The target is the regulatory protein ArsR from Deinococcus.

Target sequence: MSERVSTAETGGPPDTCDVRCIHPEAVAAAQRAMPGGDVVAGSAEMFRLLGDPGRLRLLLALRSGELCVCDLAAVTGASESSVSHSLRLLRASRAVRARREGRNMYYALHDGHVEQLLDMMTAHMGEPE

Starting minibinder: SPYSARDILRAMLPLARSMVSAILEARRRGDDDLGDDDKKFADRILRRYRGFIPAATRYLASQ

Folding the sequences together gives this model.
């Protein structure tokens, strides 16, 4: 079977170990540190909520205070319809709240917990190399 | 980074509590102005975080 050289010639190395080797102590340590399935699933859902660039831009804009749809469109550069769609999803999840004043609807971060999570994110984004 | 996985989880837990509380309160008052797709999304949030909240609380309390 010396003719089986095609795998070495045509591609980069596979994403596999060269030697099948399980490192028992490292595996055990990782297993002990692993959160339970409900923790992982809820964390993943939170990241999915925040992981949309459109929704994230709106949340970051709202750190400055209450803004209406037109203000949010101006700040983010998105269309008013796109902003309105993202705001519906953020309201449904209760990441933002809305209040009516006159003919305008104003939006804000729901509470300080949303702001706290955003603060953790932006503390790294503003750091120079 | 200065933030551990536990630090991130500590920030997520009160947010999850706030979101669940707000959804339930709006429903109790009949004050939710959501279409069918948005109600389904809110239901998914409720299901996810009702499991997450006690599990994350226990995890953070552990050594």
């Amino acid at each position: 079977m010396s003719e089986r050289v095609s795998t070495a010639e045509t591609g980069g190395p596979p994403d596999t170990c060269d030697v099948r080797c399980i490192h028992p102590e490292a595996v055990a340590a990782a297993q002990r540190a692993m959160p339970g399935g409900d923790v992982v699933a809820g964390s993943a859902e939170m990241f999915r909520l925040l992981g949309d660039p459109g929704r994230l831009r709106l949340l970051l804009a709202l750190r400055s205070g209450e803004l209406c749809v037109c203000d949010l469109a101006a700040v983010t550069g998105a269309s008013e319809s796109s902003v309105s769609h993202s705001l519906r999803l953020l309201r449904a999840s209760r990441a933002v709240r809305a209040r009516r004043e006159g003919r305008n609807m104003y939006y804000a971060l729901h509470d300080g917990h949303v702001e706290q999570l955003l603060d953790m994110m932006t503390a790294h984004m503003g750091e120079p190399e | 980074s200065p933030y551990s996985a536990r630090d991130i989880l500590r920030a997520m837990l009160p947010l999850a509590r706030s979101m669940v509380s707000a959804i339930l309160e709006a429903r109790r008052r009949g004050d939710d102005d959501l279409g069918d797709d948005d109600k389904k999304f809110a239901d998914r949030i409720l299901r996810r975080y009702r499991g997450f909240i006690p599990a994350a609380t226990r995890y953070l309390a552990s050594q």

All structures and binding outcomes here are computed predictions, and none comes from an assay.

## Variant 1: L9M, F41N, A55R

Together, L9M, F41N and A55R are a large predicted loss for binding. In the starting binder, L9 on helix 1 rests on target V39. On helix 2, F41 lies against target L49 and S93, and A55 grazes target D38 and V39. The variant has no reliable pose, so the loss cannot be traced to one edit. The starting design remains the running best.

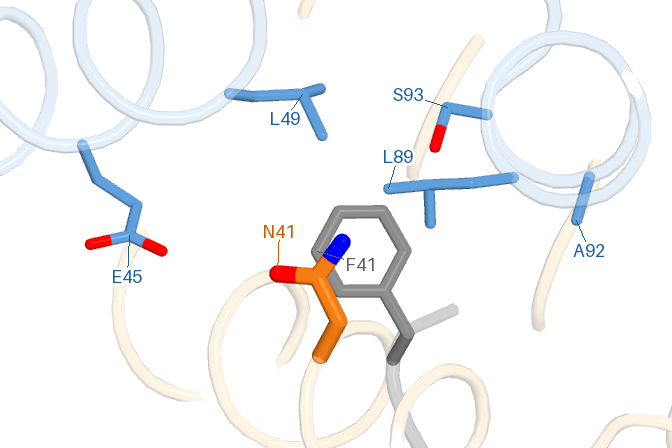
F41N near target E45, L49, L89, A92 and S93, with the old side chain gray, the new one orange and target residues blue. The close-ups each come from a single predicted structure, whose polar contacts are dashed; the text follows the consensus of the predictions, so the two can differ.

## Variant 2: A22G, D38M, Y49F

The binder receives A22G, D38M and Y49F, and predicted binding improves. On helix 2, M38 trades a salt bridge with target R88 for packing against R88, L89 and A92. Binder F49 keeps the ring's contacts with target G42, E45 and M46, without the tyrosine's hydrogen bonds to the target backbone.

On helix 1, G22 only brushes target A92 and R94, while its neighbor I23 gains a backbone-to-backbone hydrogen bond with A92. Losing the side chain at 22 may allow a closer approach, though no edit is isolated here. Some contacts go, including the hydrogen bond from binder S18 to target D111. All three edits are carried forward.

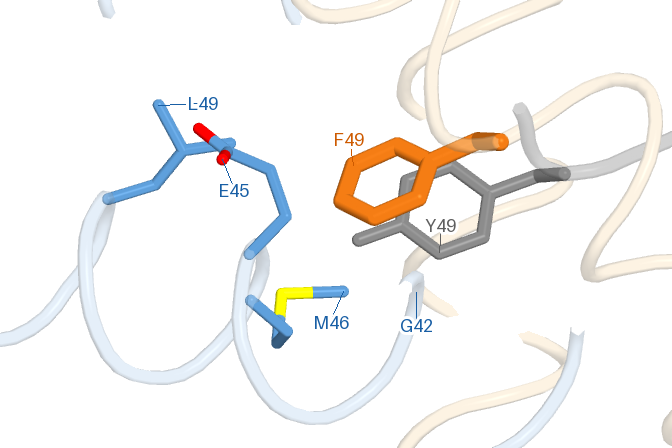
Y49F with target G42, E45, M46 and L49.

## Variant 3: D37F

Predicted binding after D37F is far worse than that of the running best. Binder D37, on helix 2, touches target H85 and hydrogen-bonds to it. Phenylalanine is bulkier and cannot make that bond, and the variant finds no dependable pose. This spot probably suits a small polar side chain.

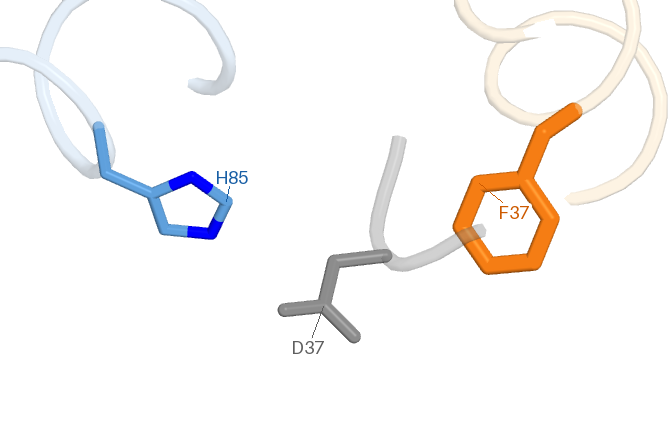
D37F laid onto the earlier design's pose, beside target H85.

## Variant 4: D7E

The modeled complex suggests that D7E leaves binding about the same. Either acid at this helix 1 position only skims target M120, so the extra methylene seems to find nothing to engage. The running best keeps D7.

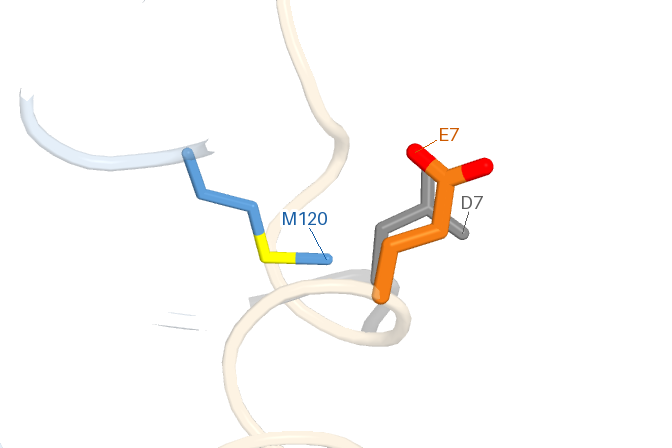
D7E beside target M120.

## Variant 5: L9I

L9I is a predicted gain for binding. Where leucine meets only target V39, isoleucine also reaches P35. Branching closer to the backbone appears to fit this nonpolar patch better, even though binder Y59 loses its hydrogen bond to the backbone of target A33. L9I joins the running best.

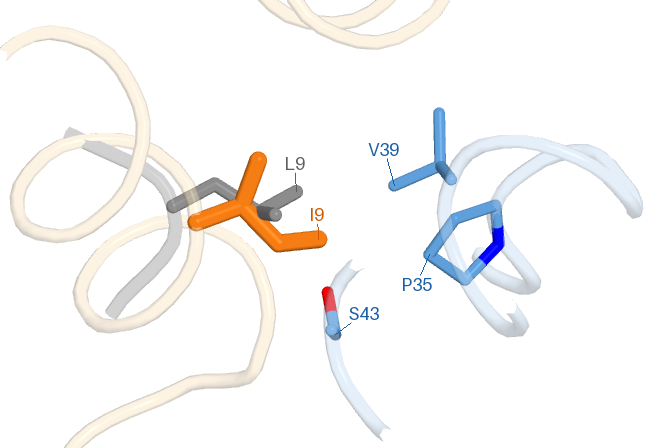
L9I with target P35, V39 and S43.

## Variant 6: F49Y

The binder receives F49Y, and predicted binding declines steeply. Phenylalanine here lies against target G42, M46 and L49. The restored tyrosine hydrogen-bonds to the backbone of G42 and M46 and touches E45, but leaves target L49. Those bonds may not repay the cost of stripping water from a hydroxyl and fitting it against a helix. This reversal suggests that Y49F contributed to the gain in variant 2, and F49 stays.

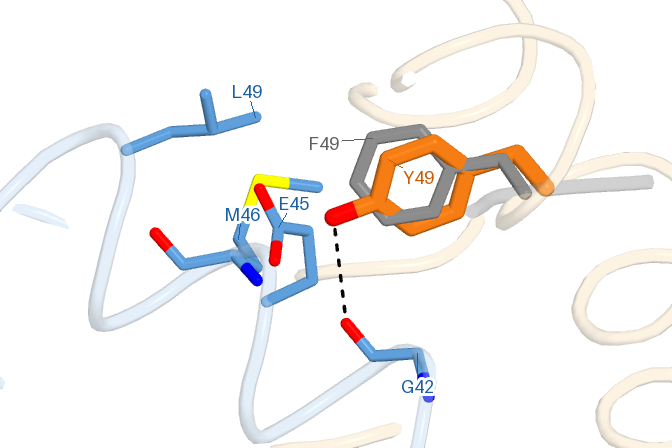
F49Y with target G42, E45, M46 and L49.

## Variant 7: M12F, A16Y, G51K

With M12F, A16Y and G51K, predicted binding falls far below that of the running best. Binder M12 sits among target S43, M46, F47 and L117, while A16 just reaches target M46 and G51 just reaches target D38. No trustworthy pose emerges. Two rigid rings on helix 1 could crowd the surface around M46, but their effect cannot be separated from the lysine's.

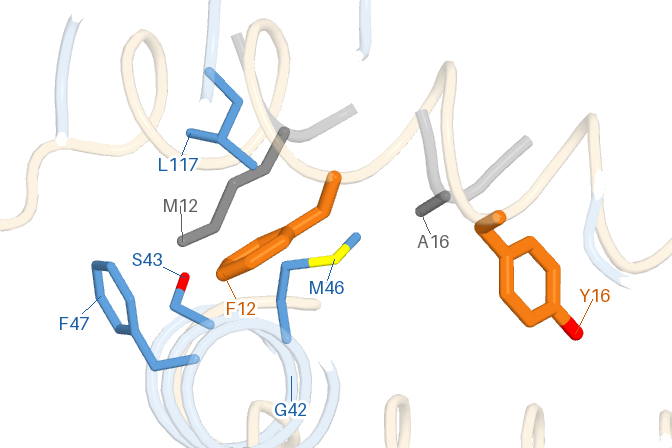
M12F and A16Y laid onto the earlier design's pose, with target G42, S43, M46, F47 and L117.

## Variant 8: P14M, E25A, F52W

Modeling suggests that P14M, E25A and F52W greatly loosen binding. On helix 1, P14 rests on target H113 and E25 grazes R94. On helix 2, F52 covers target V39 and G42. Tryptophan may be too large for that surface, but with three edits and an uncertain pose, this is only a guess.

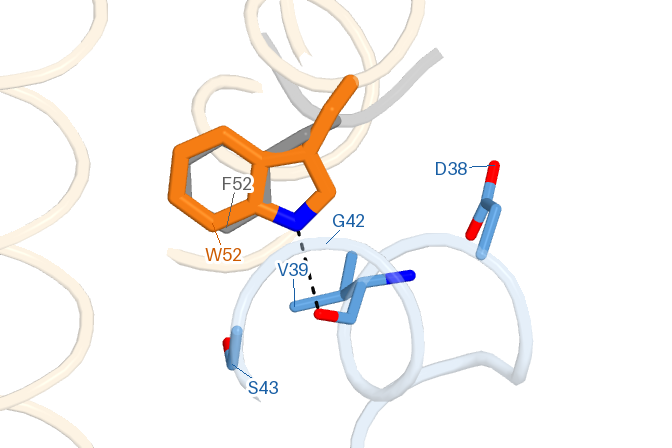
F52W with target D38, V39, G42 and S43.

## Variant 9: S1G

S1G is predicted to be binding-neutral. The backbone of binder S1 hydrogen-bonds to target E127, whereas glycine holds no lasting contact. A bond between two probably mobile chain ends seems to be worth little. S1 is retained.

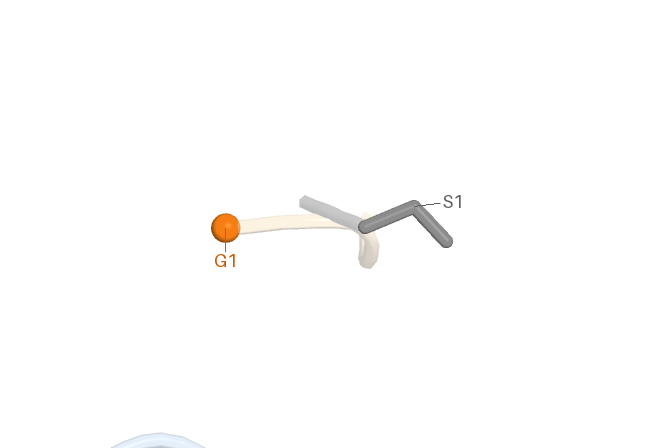
S1G with the old binder laid onto the new pose and no target residue near enough to draw.

## Variant 10: Y59A

The binder receives Y59A, and the predicted outcome is a large decline. Y59, near the end of helix 2, lies against target P35, and alanine makes no steady contact. Aromatic rings pack well on proline, so this peripheral contact plausibly anchors the end of the helix. Y59 stays.

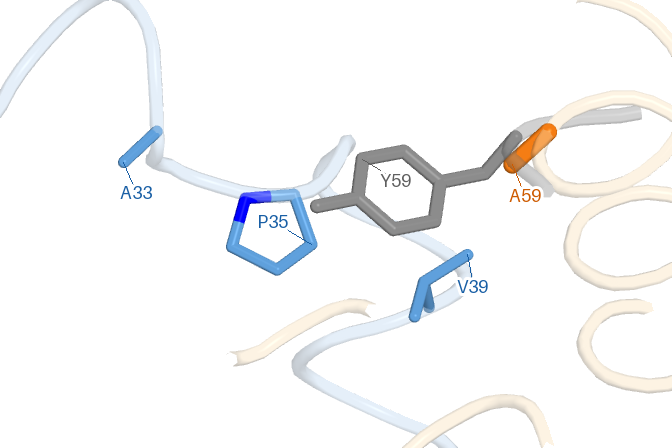
Y59A with target A33, P35 and V39.

## Variant 11: D7E, L15Q, S21L

Predicted binding after D7E, L15Q and S21L is much worse than that of the running best. Binder L15 contacts target M46, while D7 and S21 only brush target M120 and R94, respectively. The variant cannot be placed with confidence. D7E alone made little difference earlier, so suspicion falls on the other two, particularly the polar amide put into a nonpolar contact at 15.

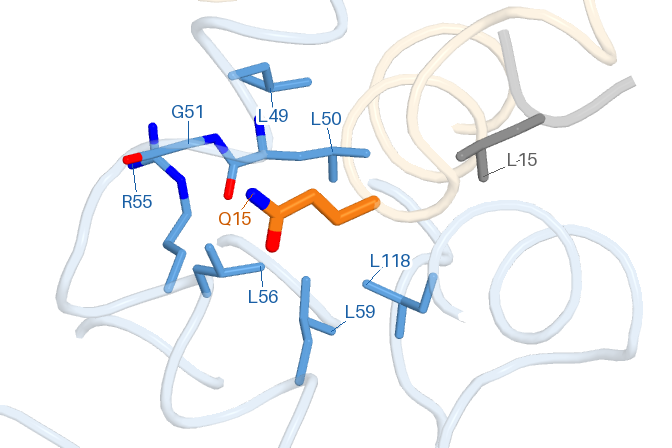
L15Q laid onto the earlier design's pose, with target L49, L50, R55, L56, L59 and L118.

## Variant 12: P14D, A16G, F49A

The model suggests that P14D, A16G and F49A sharply loosen binding, leaving no reliable pose. F49A removes the ring that covers target G42, M46 and L49. P14D puts a charge where proline meets target H113, and glycine at 16, near target M46, could destabilize helix 1. Any of these could contribute.

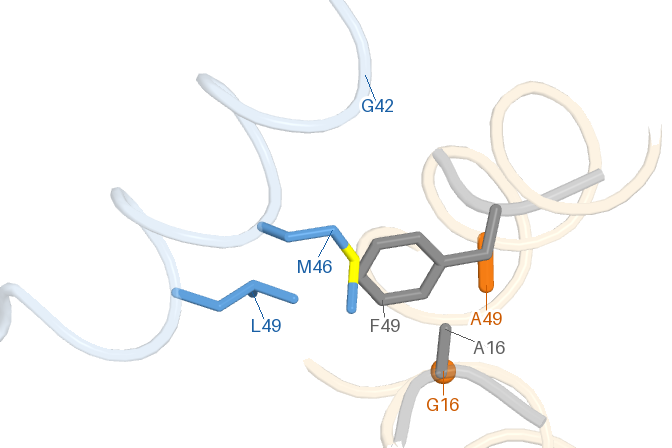
F49A and A16G with target G42, M46 and L49.

## Variant 13: F41Q

F41Q is a predicted gain for binding. The binder's phenylalanine touches target L49, R55, L89 and S93, while glutamine keeps only L89. Elsewhere, binder L15 gains target H113, M19 gains A95 and L34 gains A92, as a few contacts with H85, L89 and A92 lapse.

The contacts alone do not explain the gain. A slimmer, polar side chain may suit the neighborhood of target R55 and let the binder settle differently. The asparagine in variant 1 came with other edits, so it is no fair comparison. F41Q is carried forward.

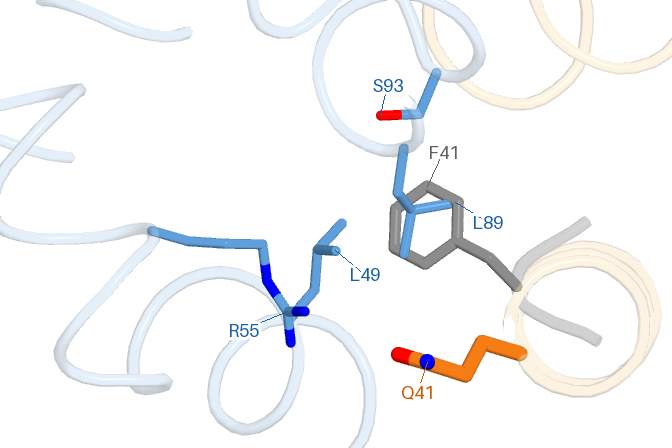
F41Q with target L49, R55, L89 and S93.

## Variant 14: A16E, S18K, F49Y

The binder receives A16E, S18K and F49Y, and predicted binding drops sharply, with no credible pose. A16E brings a charge next to target M46. S18K puts a long, positive side chain where serine skims target S93, R94, H110 and D111. F49Y was already costly alone, so this variant says little about the two new charges.

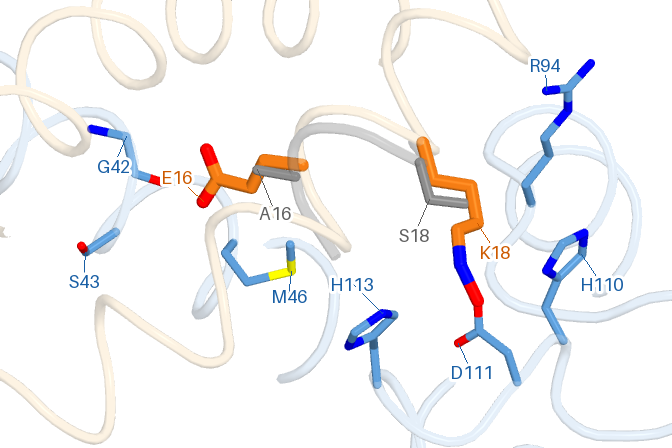
S18K and A16E with target G42, S43, M46, R94, H110, D111 and H113.

## Variant 15: L15Y

Predicted binding after L15Y is worse than that of the running best. Leucine nestles among target M46, H113, V114 and L117. Tyrosine gives up H113, reaches R94 and A95, and hydrogen-bonds to the backbone of S93. Meanwhile binder M12 loses target L117, M19 loses A95 and I45 loses L49. The larger ring seems to make its contacts at the expense of other side chains, and L15 stays.

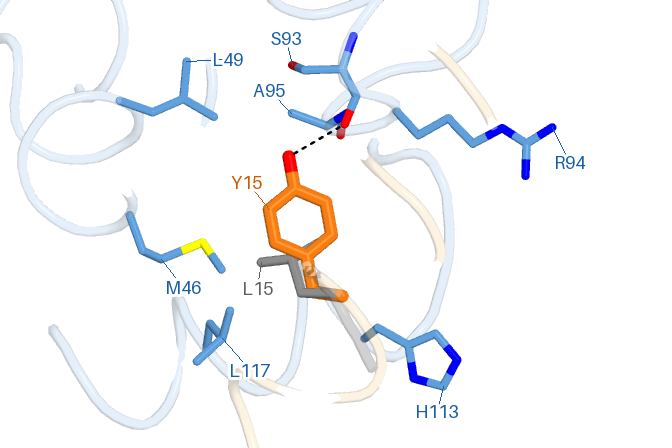
L15Y with target M46, S93, R94, A95, H113 and L117.

## Variant 16: I8F, L34M

The modeled complex suggests that I8F and L34M tighten binding. On helix 1, I8 hardly reaches target F47 and M120, whereas F8 presses against both and against L117. In the binder's loop, L34 lies on target R88, L89 and A92, while M34 only grazes L89, which binder M38 now contacts again. Filling the nonpolar patch beside position 8 is the likelier source of the gain, though neither edit is tested alone. Both are carried forward.

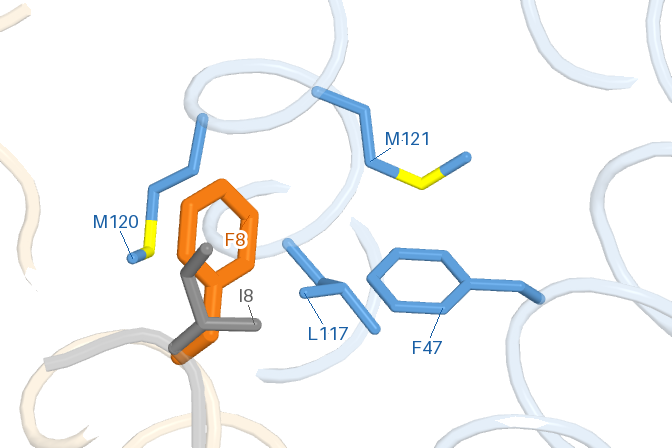
I8F with target F47, L117, M120 and M121.

## Variant 17: A42V, A55L

A42V and A55L, both on helix 2, are a large predicted loss for binding. Like the alanine before it, V42 makes only glancing contact, near target L89. Binder L55 now presses on target D38, a charged partner poorly suited to leucine. Binder M19 and G22 gain contacts with target R94, but I23 loses its backbone hydrogen bond with A92, M38 leaves H85 and I45 leaves L89. The added bulk may shift the binder's seating, and both alanines stay.

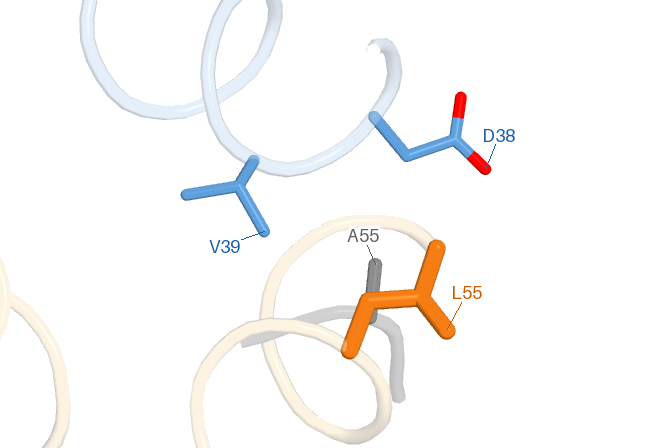
A55L with target D38 and V39.

## Variant 18: F49Y

F49Y is made on the current running best, and the predicted outcome is a steep decline. Both rings contact target G42, E45 and M46, and tyrosine adds a hydrogen bond to the M46 backbone. Binder L15 loses target H113, however, and M38 loses R88. As in variant 6, accommodating the hydroxyl appears to cost more than it returns.

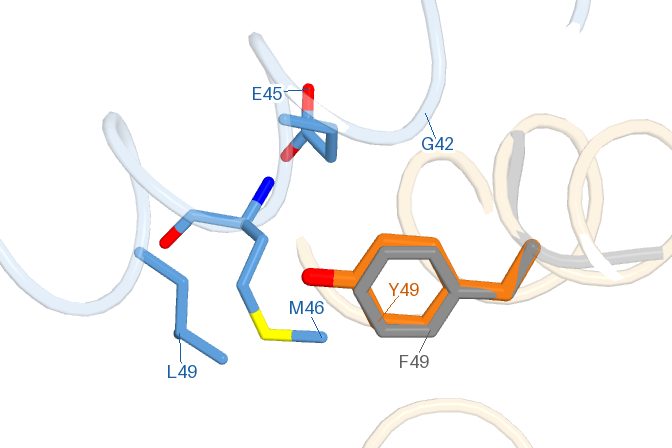
F49Y with target G42, E45, M46 and L49.

## Variant 19: P14R, F49D, G51M

Predicted binding after P14R, F49D and G51M is far worse than that of the running best, and the pose is unresolved. Arginine replaces the proline on target H113, and methionine adds bulk near target D38. Aspartate at 49 removes the ring and puts a negative charge near target E45. That is a likely liability, though it is not isolated.

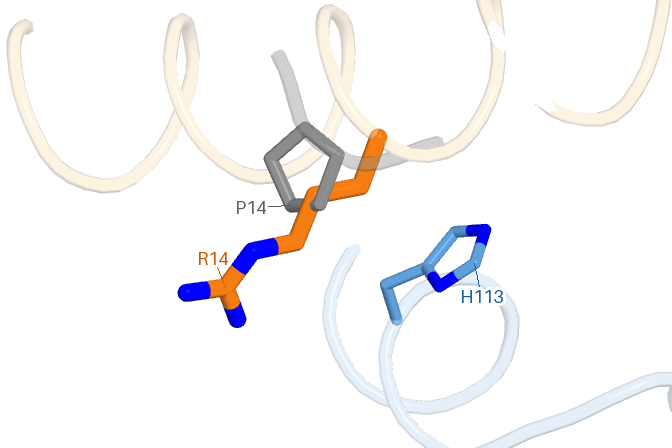
P14R beside target H113.

## Final design

The best design overall is variant 16, carrying I8F, L9I, A22G, L34M, D38M, F41Q and Y49F. Its predicted binding is far better than the starting design's, and its interface is modeled with confidence.

Final sequence: SPYSARDFIRAMLPLARSMVSGILEARRRGDDDMGDDMKKQADRILRRFRGFIPAATRYLASQ

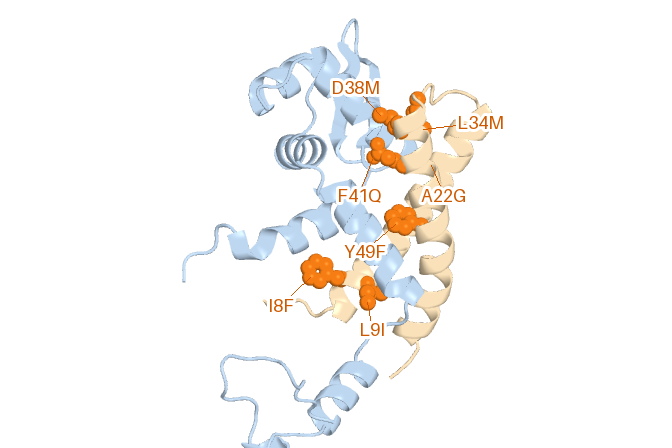
The whole final complex, with the target pale blue, the binder pale orange and the side chains that differ from the start as orange spheres.

## What the target wants

The predictions favor a largely nonpolar face on helix 1. Binder F8, M12 and L15 cover the patch formed by target M46, F47, V114, L117 and M120, and M19 extends the contact toward S93 and A95. Isoleucine is preferred to leucine at 9, against target P35 and V39, and leucine to tyrosine at 15. Binder I23 pairs its backbone with that of target A92.

On helix 2, they favor phenylalanine at 49, over target G42, E45 and M46, and keeping the ring of Y59 on target P35. Glutamine suits position 41, where the final model shows it touching target L89 and hydrogen-bonding to target R55. Aspartate fares far better than phenylalanine at 37. Binder M38, I45 and F52 add packing, though none is tested alone.

The clearest things to avoid are a hydroxyl at 49, a bulky ring at 15 or 37, and truncation at 59. Enlarging 42 and 55 together is also disfavored, and replacements at 14 and 16 appear only in combinations predicted to bind poorly. Modest changes at 1 and 7 matter little. Across these predictions, side chains that fit without disturbing their neighbors count for more than an added hydrogen bond.